A binder for this site on the SCP2 domain-containing protein from Adineta ricciae faces a mixed chemical problem. Small nonpolar side chains lie on helices among glutamates, lysines and an arginine, so covering the hydrophobic surface also means approaching charges that are comfortable in water. All structures and binding effects described here are computed predictions, not experimental findings.

Target sequence: MPQEDLKAQVAFAEINKRAQAQPTLVKKVGAVIVFDITKGGNVQQSWTVDGKQGTIYEGKPKEGATAQVTITVDDDDFIQLATGQANAPALFAKGKLKVKGNVMLAQKLSTLFKEQSKL

Starting nanobody (VHH): QVQLVESGGGLVQAGGSLRLSCAASRRFFDYLNMAWFRQAPGKEREFVAKIEAKDGSTTYGDSVKGRFTISRDKGKNTVYLQMDSLKPEDTAVYYCAARLPPFGIDEVSDVAYWGQGTQVTVSS

Backbone model:
């Protein structure tokens, strides 16, 4: 059934494009992290950032991968995080970013959302 | 899906003015870095001007500084290119371009979304 795209879908497509240009970007995360993107409190779609294999894809973790962290966040909050208009600690403090699993590993997500030098 | 629709192109005499418009998808407008590029016959597509989503800051290509102004109207989800003191060398197809931050939008390879383009022809 066609629906309007989640903003997260556009953001992950652009992050994945950056990861293809810089193959180690995702591996710097070093952990398998799942994003559950919500609208109105209901999960609409998940994305997996596989920091061990260096891949990002739609859905739950594939063959042999187990999420070490699951992050639940609304689509509107996610786009603010991905575009640098909000940060993860601030969203977490406001209860807008819910983290299950190893919170310390979630801090490594900043490597995906920060501008990389192009000197 | 991000959609960009240009308008406002046409034929104008040297020294004249035109204003180009680019309407963007309402859902994404507030987050988009947006830019204008142009392509003259036989040349590569080149950067003209950009406006950044975060703070509205603007940057211009050297050949258009002082003559072109990029602006936006958030209420209309539209970016404008005001082109003054037009020269025959400004003749080109003008393309609206966009991408999400944090990366800039200074080169063709930076662009995630293109409009279809609008022709500007400046007669001598």
């Amino acid at each position: 059934m066609p629906q309007e795209d989640l903003k997260a879908q556009v953001a992950f497509a652009e992050i994945n494009k950056r990861a293809q240009a810089q193959p180690t970007l995702v591996k710097k995360v070093g952990a398998v992290i799942v994003f559950d993107i919500t609208k109105g409190g209901n999960v609409q779609q998940s994305w997996t950032v596989d920091g061990k294999q260096g891949t990002i894809y739609e859905g739950k973790p594939k063959e042999g991968a187990t999420a070490q962290v699951t992050i639940t966040v609304d689509d509107d909050d996610f786009i603010q995080l991905a575009t640098g208009q909000a940060n993860a600690p601030a969203l977490f403090a406001k209860g807008k970013l819910k983290v299950k699993g190893n919170v310390m590993l979630a801090q490594k997500l900043s490597t995906l959302f920060k501008e990389q030098s192009k000197l | 899906q991000v959609q960009l629709v240009e308008s406002g192109g046409g034929l104008v005499q040297a020294g004249g003015s035109l204003r180009l418009s680019c309407a963007a998808s309402r859902r994404f407008f507030d987050y988009l870095n947006m830019a204008w590029f142009r392509q003259a016959p036989g040349k590569e597509r080149e950067f003209v001007a950009k406006i950044e989503a975060k703070d509205g800051s603007t940057t211009y290509g050297d050949s258009v500084k002082g003559r072109f102004t990029i602006s936006r109207d958030k209420g209309k989800n539209t970016v404008y290119l005001q082109m003054d003191s037009l020269k025959p060398e400004d003749t080109a197809v003008y393309y609206c371009a966009a991408r999400l931050p944090p990366f800039g939008i200074d080169e063709v390879s930076d662009v995630a979304y293109w409009g279809q383009g609008t022709q500007v022809t400046v007669s001598s």

Residues are numbered sequentially along each chain, without an antibody numbering scheme. Each round makes one change to the reference, the best design so far, which is initially the starting nanobody.

Round 1 makes Y31I in CDR1, where the tyrosine rests against target Lys7, Ile79 and Gln85. The modelled interface holds level, and the reference stays. Isoleucine keeps only the Ile79 contact, while binder Pro102 picks up target Thr83, perhaps offsetting the losses.

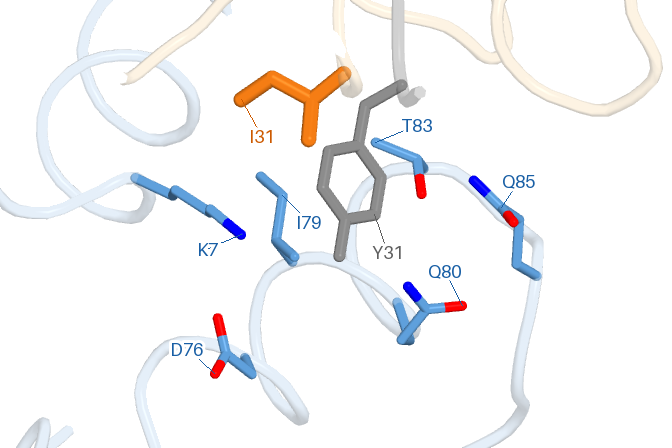
Y31I, with the old side chain gray, the new one orange and target residues, including Lys7, Ile79 and Gln85, blue. Here and below, any dashes link polar atoms that lie close in one sampled model; the text goes by what most predictions agree on, which may be fewer bonds.

Round 2 turns to CDR3 with L100F. The leucine sits against target Val10, Ala11, Glu14 and Thr83, and its backbone hydrogen-bonds to Glu14. The modelled interface deteriorates, so leucine stays. No reliable binding arrangement emerges; a rigid ring may fit poorly where a branched side chain lay.

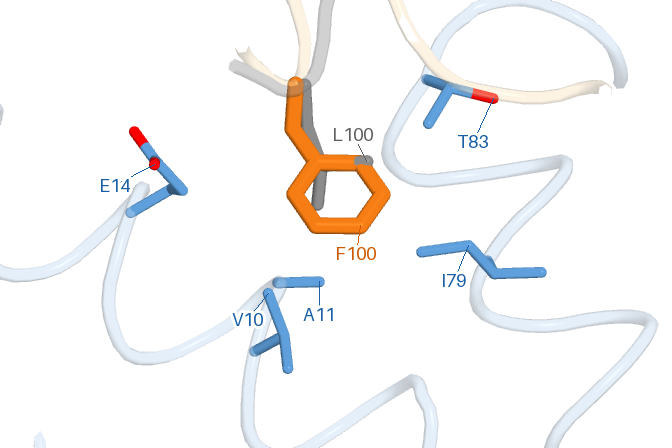
L100F among target Val10, Ala11, Glu14, Ile79 and Thr83.

In round 3, L100Y replaces the same leucine, with its four target neighbors, by tyrosine. The modelled interface deteriorates sharply and the change is dropped. Again the binder cannot be placed with confidence. Tyrosine probably adds the cost of burying a hydroxyl to the problem of bulk.

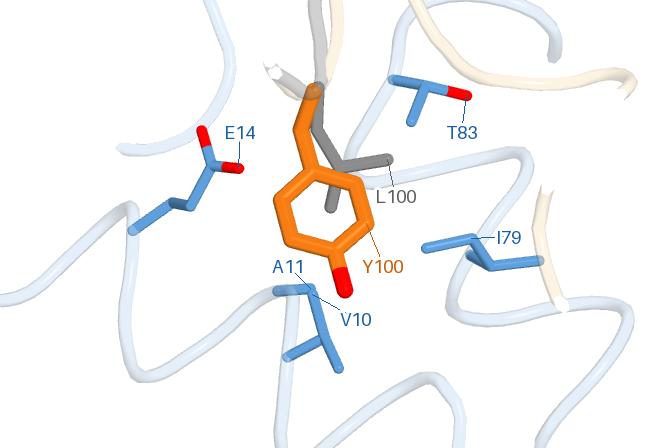
L100Y laid onto the reference pose, near target Val10, Ala11, Glu14 and Thr83.

Round 4 brings Y113N, at the end of CDR3, where the tyrosine leans on target Val10. A large deterioration of the modelled interface follows, and tyrosine is retained. With no dependable pose to inspect, we can only infer that a short amide cannot replace the ring's broad surface.

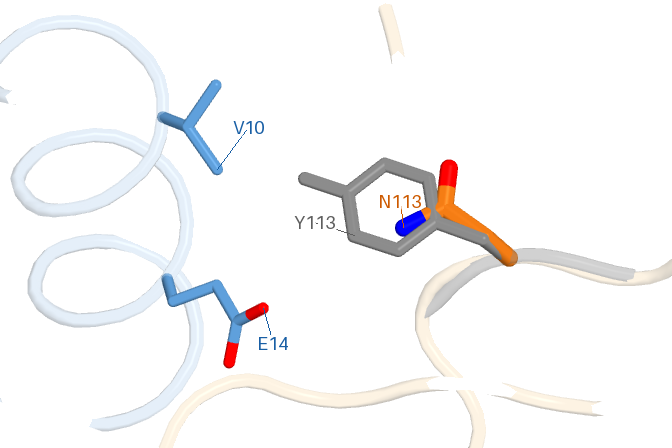
Y113N laid onto the reference pose, beside target Val10 and Glu14.

Round 5, S109G, concerns a CDR3 serine with no lasting target contact. The modelled interface is essentially unchanged, and the reference stands. Glycine makes no lasting contact either, suggesting that the serine side chain contributes little.

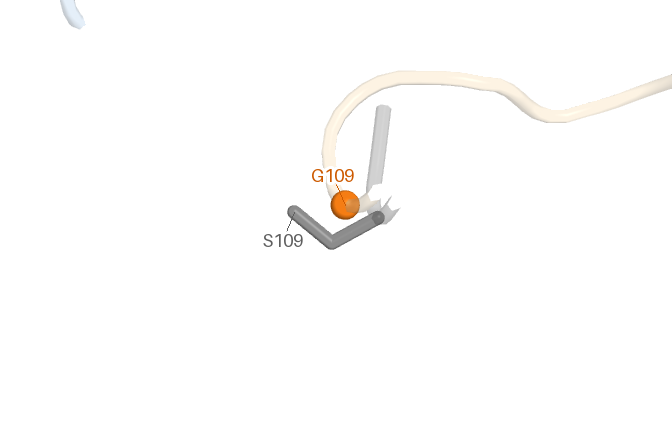
S109G, with no target residue near enough to draw.

Its neighbor Asp110, also without a consistent target partner, loses its charge in round 6 through D110Q. This leaves the modelled interface about where it was, and aspartate stays. Glutamine finds no steady partner, so the charge appears dispensable in this reference.

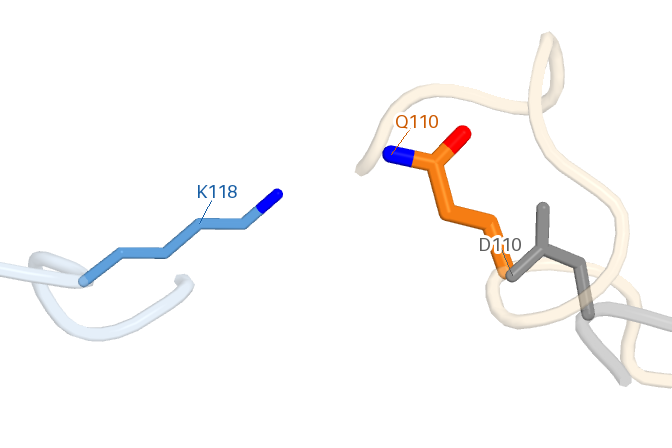
D110Q and target Lys118.

Round 7 makes F103N in CDR3, where the phenyl ring lies against target Arg18. The modelled interface improves, and this design becomes the reference. Asparagine hydrogen-bonds to Arg18 and touches target Gln116. Binder Tyr113 gains packing with target Glu14, while binder Arg99 loses its salt bridge to Glu14 and binder Pro102 leaves target Glu115. A small polar group plausibly suits this charged surface better than a hydrophobic ring.

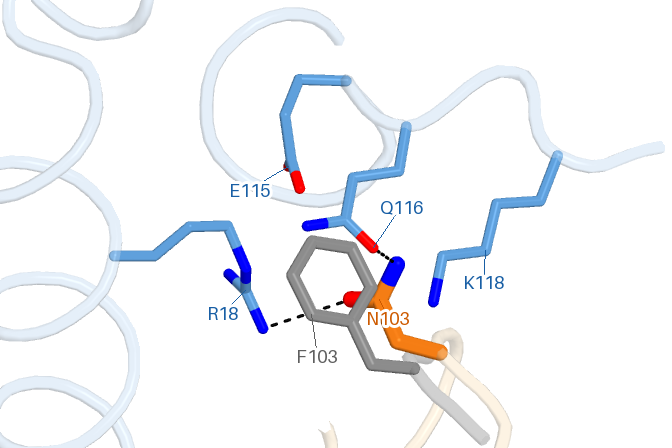
F103N with target Arg18, Glu115, Gln116 and Lys118.

In round 8, A112K lengthens a CDR3 residue that touches target Glu14. The modelled interface fares about the same, so the change is not kept. The lysine approaches the like charge of target Lys17. Binder Arg99 regains its Glu14 salt bridge, but binder Leu100 and Tyr113 lose hydrogen bonds to that glutamate. Gains and losses may cancel.

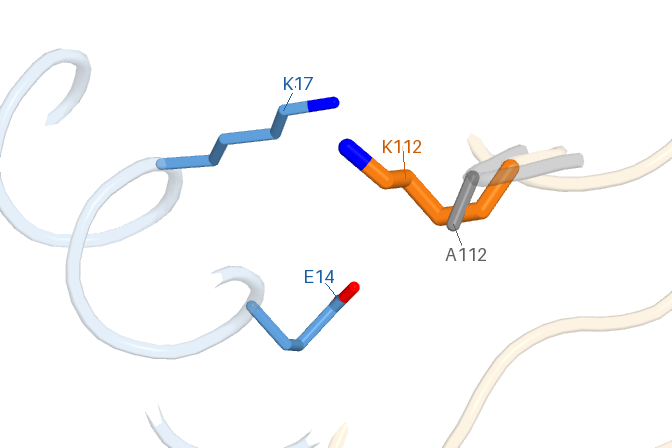
A112K beside target Glu14 and Lys17.

Round 9 exchanges one cation for another in CDR3 with R99K. The arginine sits close to target Arg18, also positive. The modelled interface improves greatly, and Lys99 joins the reference. It only grazes target Glu14, but the close approach of like charges is gone. Binder Asp30 gains a backbone hydrogen bond to target Gln85, and binder Pro102 meets target Arg18 and Glu115. Reduced repulsion probably lets the loops settle.

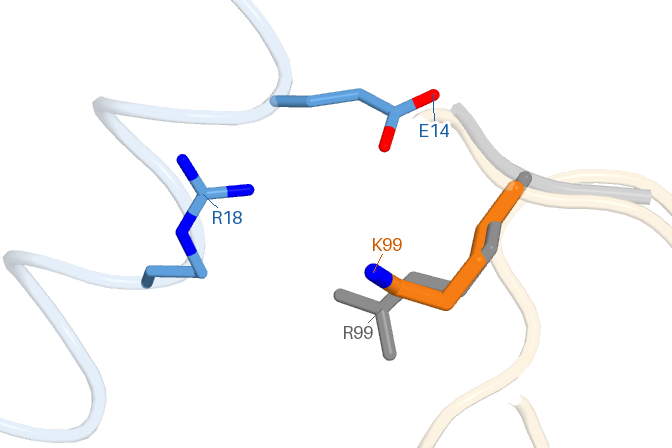
R99K with target Glu14 and Arg18.

Round 10 makes R27I in CDR1. This arginine hydrogen-bonds to the backbone of target Asp5 and lies near the positive target Lys39. Here the modelled interface deteriorates badly, and arginine stays. Isoleucine merely brushes target Lys7, although binder Asp106 gains a salt bridge to target Lys118. The lost hydrogen bond seems to matter more than any repulsion relieved.

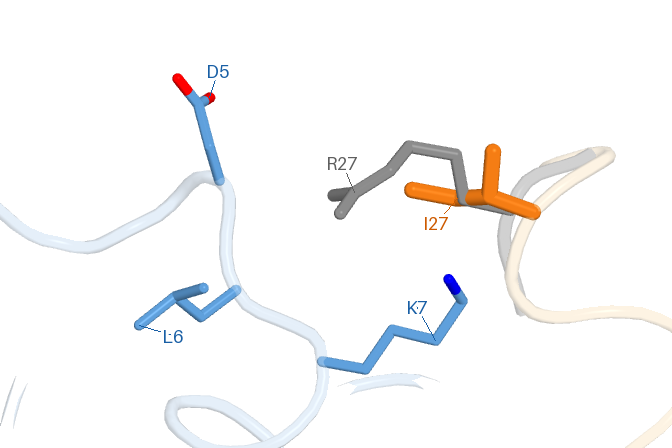
R27I near target Asp5, Leu6 and Lys7.

Round 11 moves to CDR2 with K54N, replacing a lysine in faint contact with target Gly84. The result is a steep deterioration of the modelled interface, so lysine remains. Asparagine skims target Thr83 and Gln85, and binder Val111 gains a backbone hydrogen bond to target Lys17. These contacts do not explain the loss.

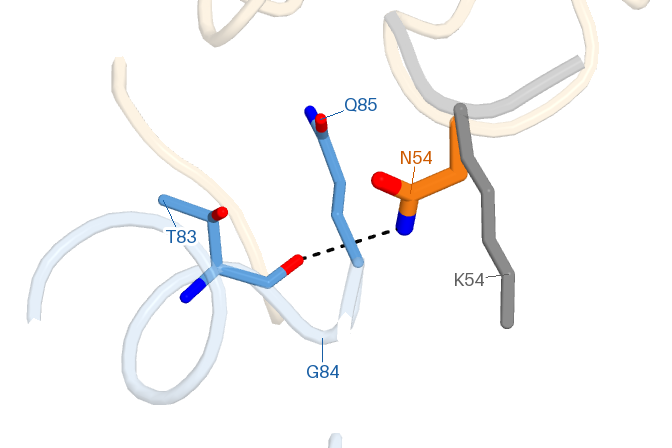
K54N beside target Thr83, Gly84 and Gln85.

In round 12, L100Q puts an amide where leucine meets target Val10, Ala11, Glu14 and Thr83. The modelled interface deteriorates severely, and the change is discarded. No trustworthy pose results. Glutamine is near leucine in size, which suggests that nonpolar character matters here as well as fit.

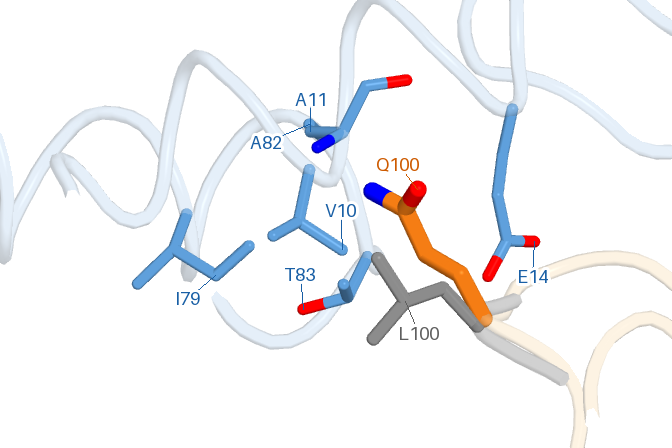
L100Q laid onto the reference pose, near target Val10, Ala11, Glu14 and Thr83.

Round 13, K99S, shortens the binder lysine that lightly touches target Glu14. The modelled interface deteriorates by a wide margin, and lysine is kept. Serine has no stable target contact, and binder Leu100 loses both its packing against target Val10 and its backbone hydrogen bond to Glu14. Lysine's reach or charge may help seat its neighbor.

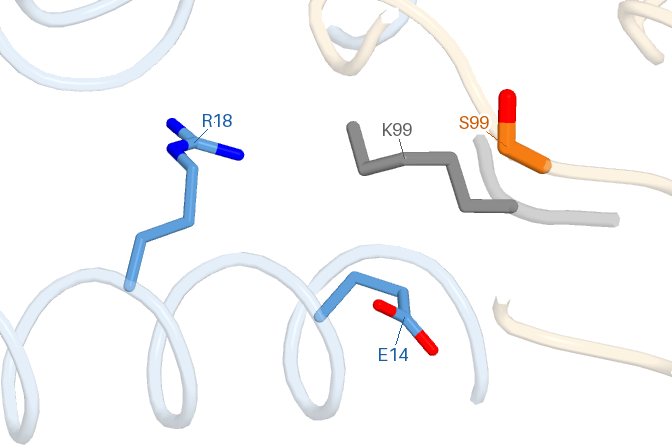
K99S with target Glu14 and Arg18.

Round 14 makes D110F at the CDR3 aspartate, which still lacks a steady target partner. A large deterioration of the modelled interface leaves the reference as it is. The ring reaches target Lys118, but binder Pro102 parts from target Phe113 and binder Asn103 from target Glu115. Since glutamine was tolerated earlier, aromatic bulk disturbing the loop is a likelier cause than lost charge.

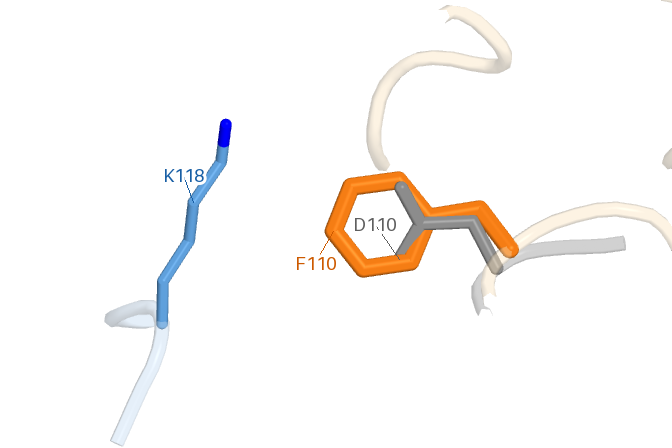
D110F and target Lys118.

Round 15 introduces L100R, again replacing the leucine set among target Val10, Ala11, Glu14 and Thr83. The modelled interface deteriorates heavily, and leucine stays. The complex has no well-defined arrangement. Despite the nearby glutamate, a long charged side chain is probably costly to bury here.

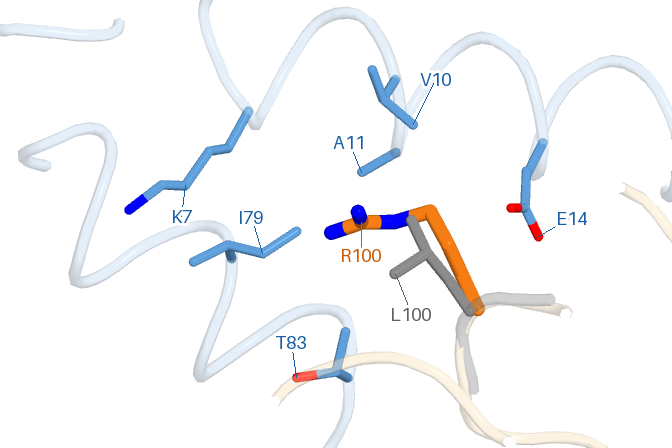
L100R laid onto the reference pose, near target Lys7, Val10, Ala11, Glu14 and Thr83.

In round 16, P101G removes a CDR3 proline ring that rests on target Thr83. The modelled interface improves, making this the new reference. Glycine hardly reaches target Ala82 and Thr83, but binder Pro102 now covers Thr83, binder Lys99 forms a salt bridge with target Glu115, and binder Lys54 hydrogen-bonds to the backbone of target Gly84. Pro102 gives up target Arg18 and Glu115, and binder Tyr31 leaves target Gln85. Added backbone freedom may permit this trade of packing for polar bonds.

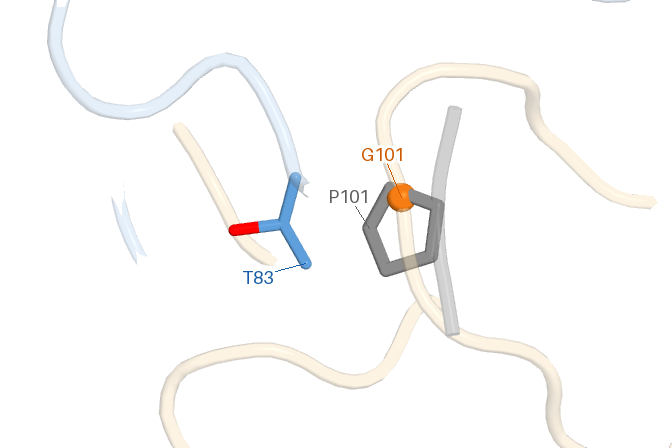
P101G beside target Thr83.

Round 17 makes Y113K. The binder tyrosine now both lies against target Glu14 and hydrogen-bonds to it. The modelled interface deteriorates strongly, so tyrosine remains. Although opposite in charge to Glu14, lysine forms no persistent target contact. Together with the asparagine result, this points to a need for the ring.

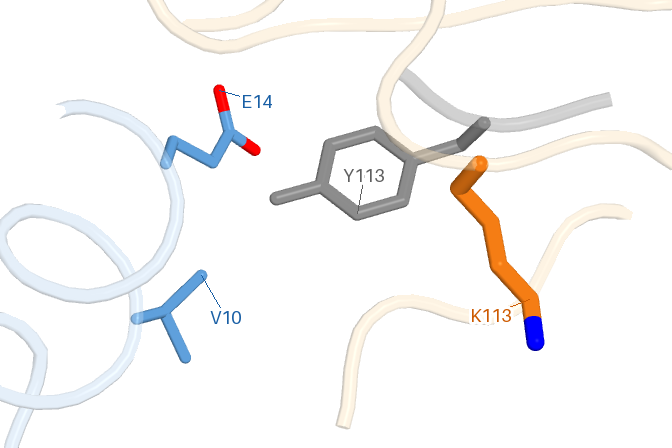
Y113K near target Val10 and Glu14.

Round 18, K99I, replaces the binder lysine that now pairs with target Glu115. The modelled interface deteriorates, and the change is set aside. Isoleucine only brushes target Glu14 and Arg18, while binder Asn103 gains packing against Arg18. Taken with arginine and serine, this suggests that the position needs a positive charge that can approach the glutamates without crowding Arg18.

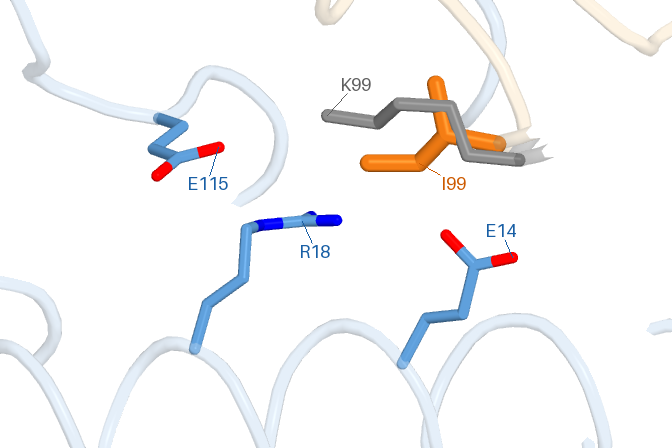
K99I with target Glu14, Arg18 and Glu115.

The best design overall comes from round 16 and carries R99K, P101G and F103N. Its modelled interface is greatly improved over the start and is predicted with confidence.

Final sequence: QVQLVESGGGLVQAGGSLRLSCAASRRFFDYLNMAWFRQAPGKEREFVAKIEAKDGSTTYGDSVKGRFTISRDKGKNTVYLQMDSLKPEDTAVYYCAAKLGPNGIDEVSDVAYWGQGTQVTVSS

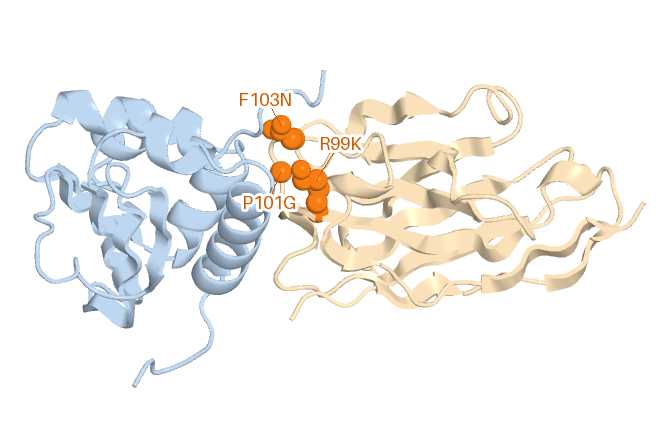
The whole final complex, with the target pale blue, the binder pale orange and side chains that differ from the start as orange spheres.

For this target, the predictions favor a compact nonpolar center with well-placed polar groups around it. Binder position 100 needs leucine against target Val10, Ala11, Glu14 and Thr83; the aromatic, amide and charged replacements tried all fare worse. Position 113 favors tyrosine, which offers target Glu14 both a ring and a hydrogen bond. Elsewhere in CDR3, the preferences are lysine at 99 to pair with target Glu115, flexible glycine at 101, and small polar asparagine at 103. Binder Arg27 and Lys54 are worth keeping, and both end up hydrogen-bonded to the target backbone.

The predictions tolerate isoleucine at binder position 31, glycine at 109, glutamine at 110 and lysine at 112, without clear gain. They argue against phenylalanine at 103 or 110, against arginine at 99 beside target Arg18, and against removing the positive side chains at 27, 54 and 99.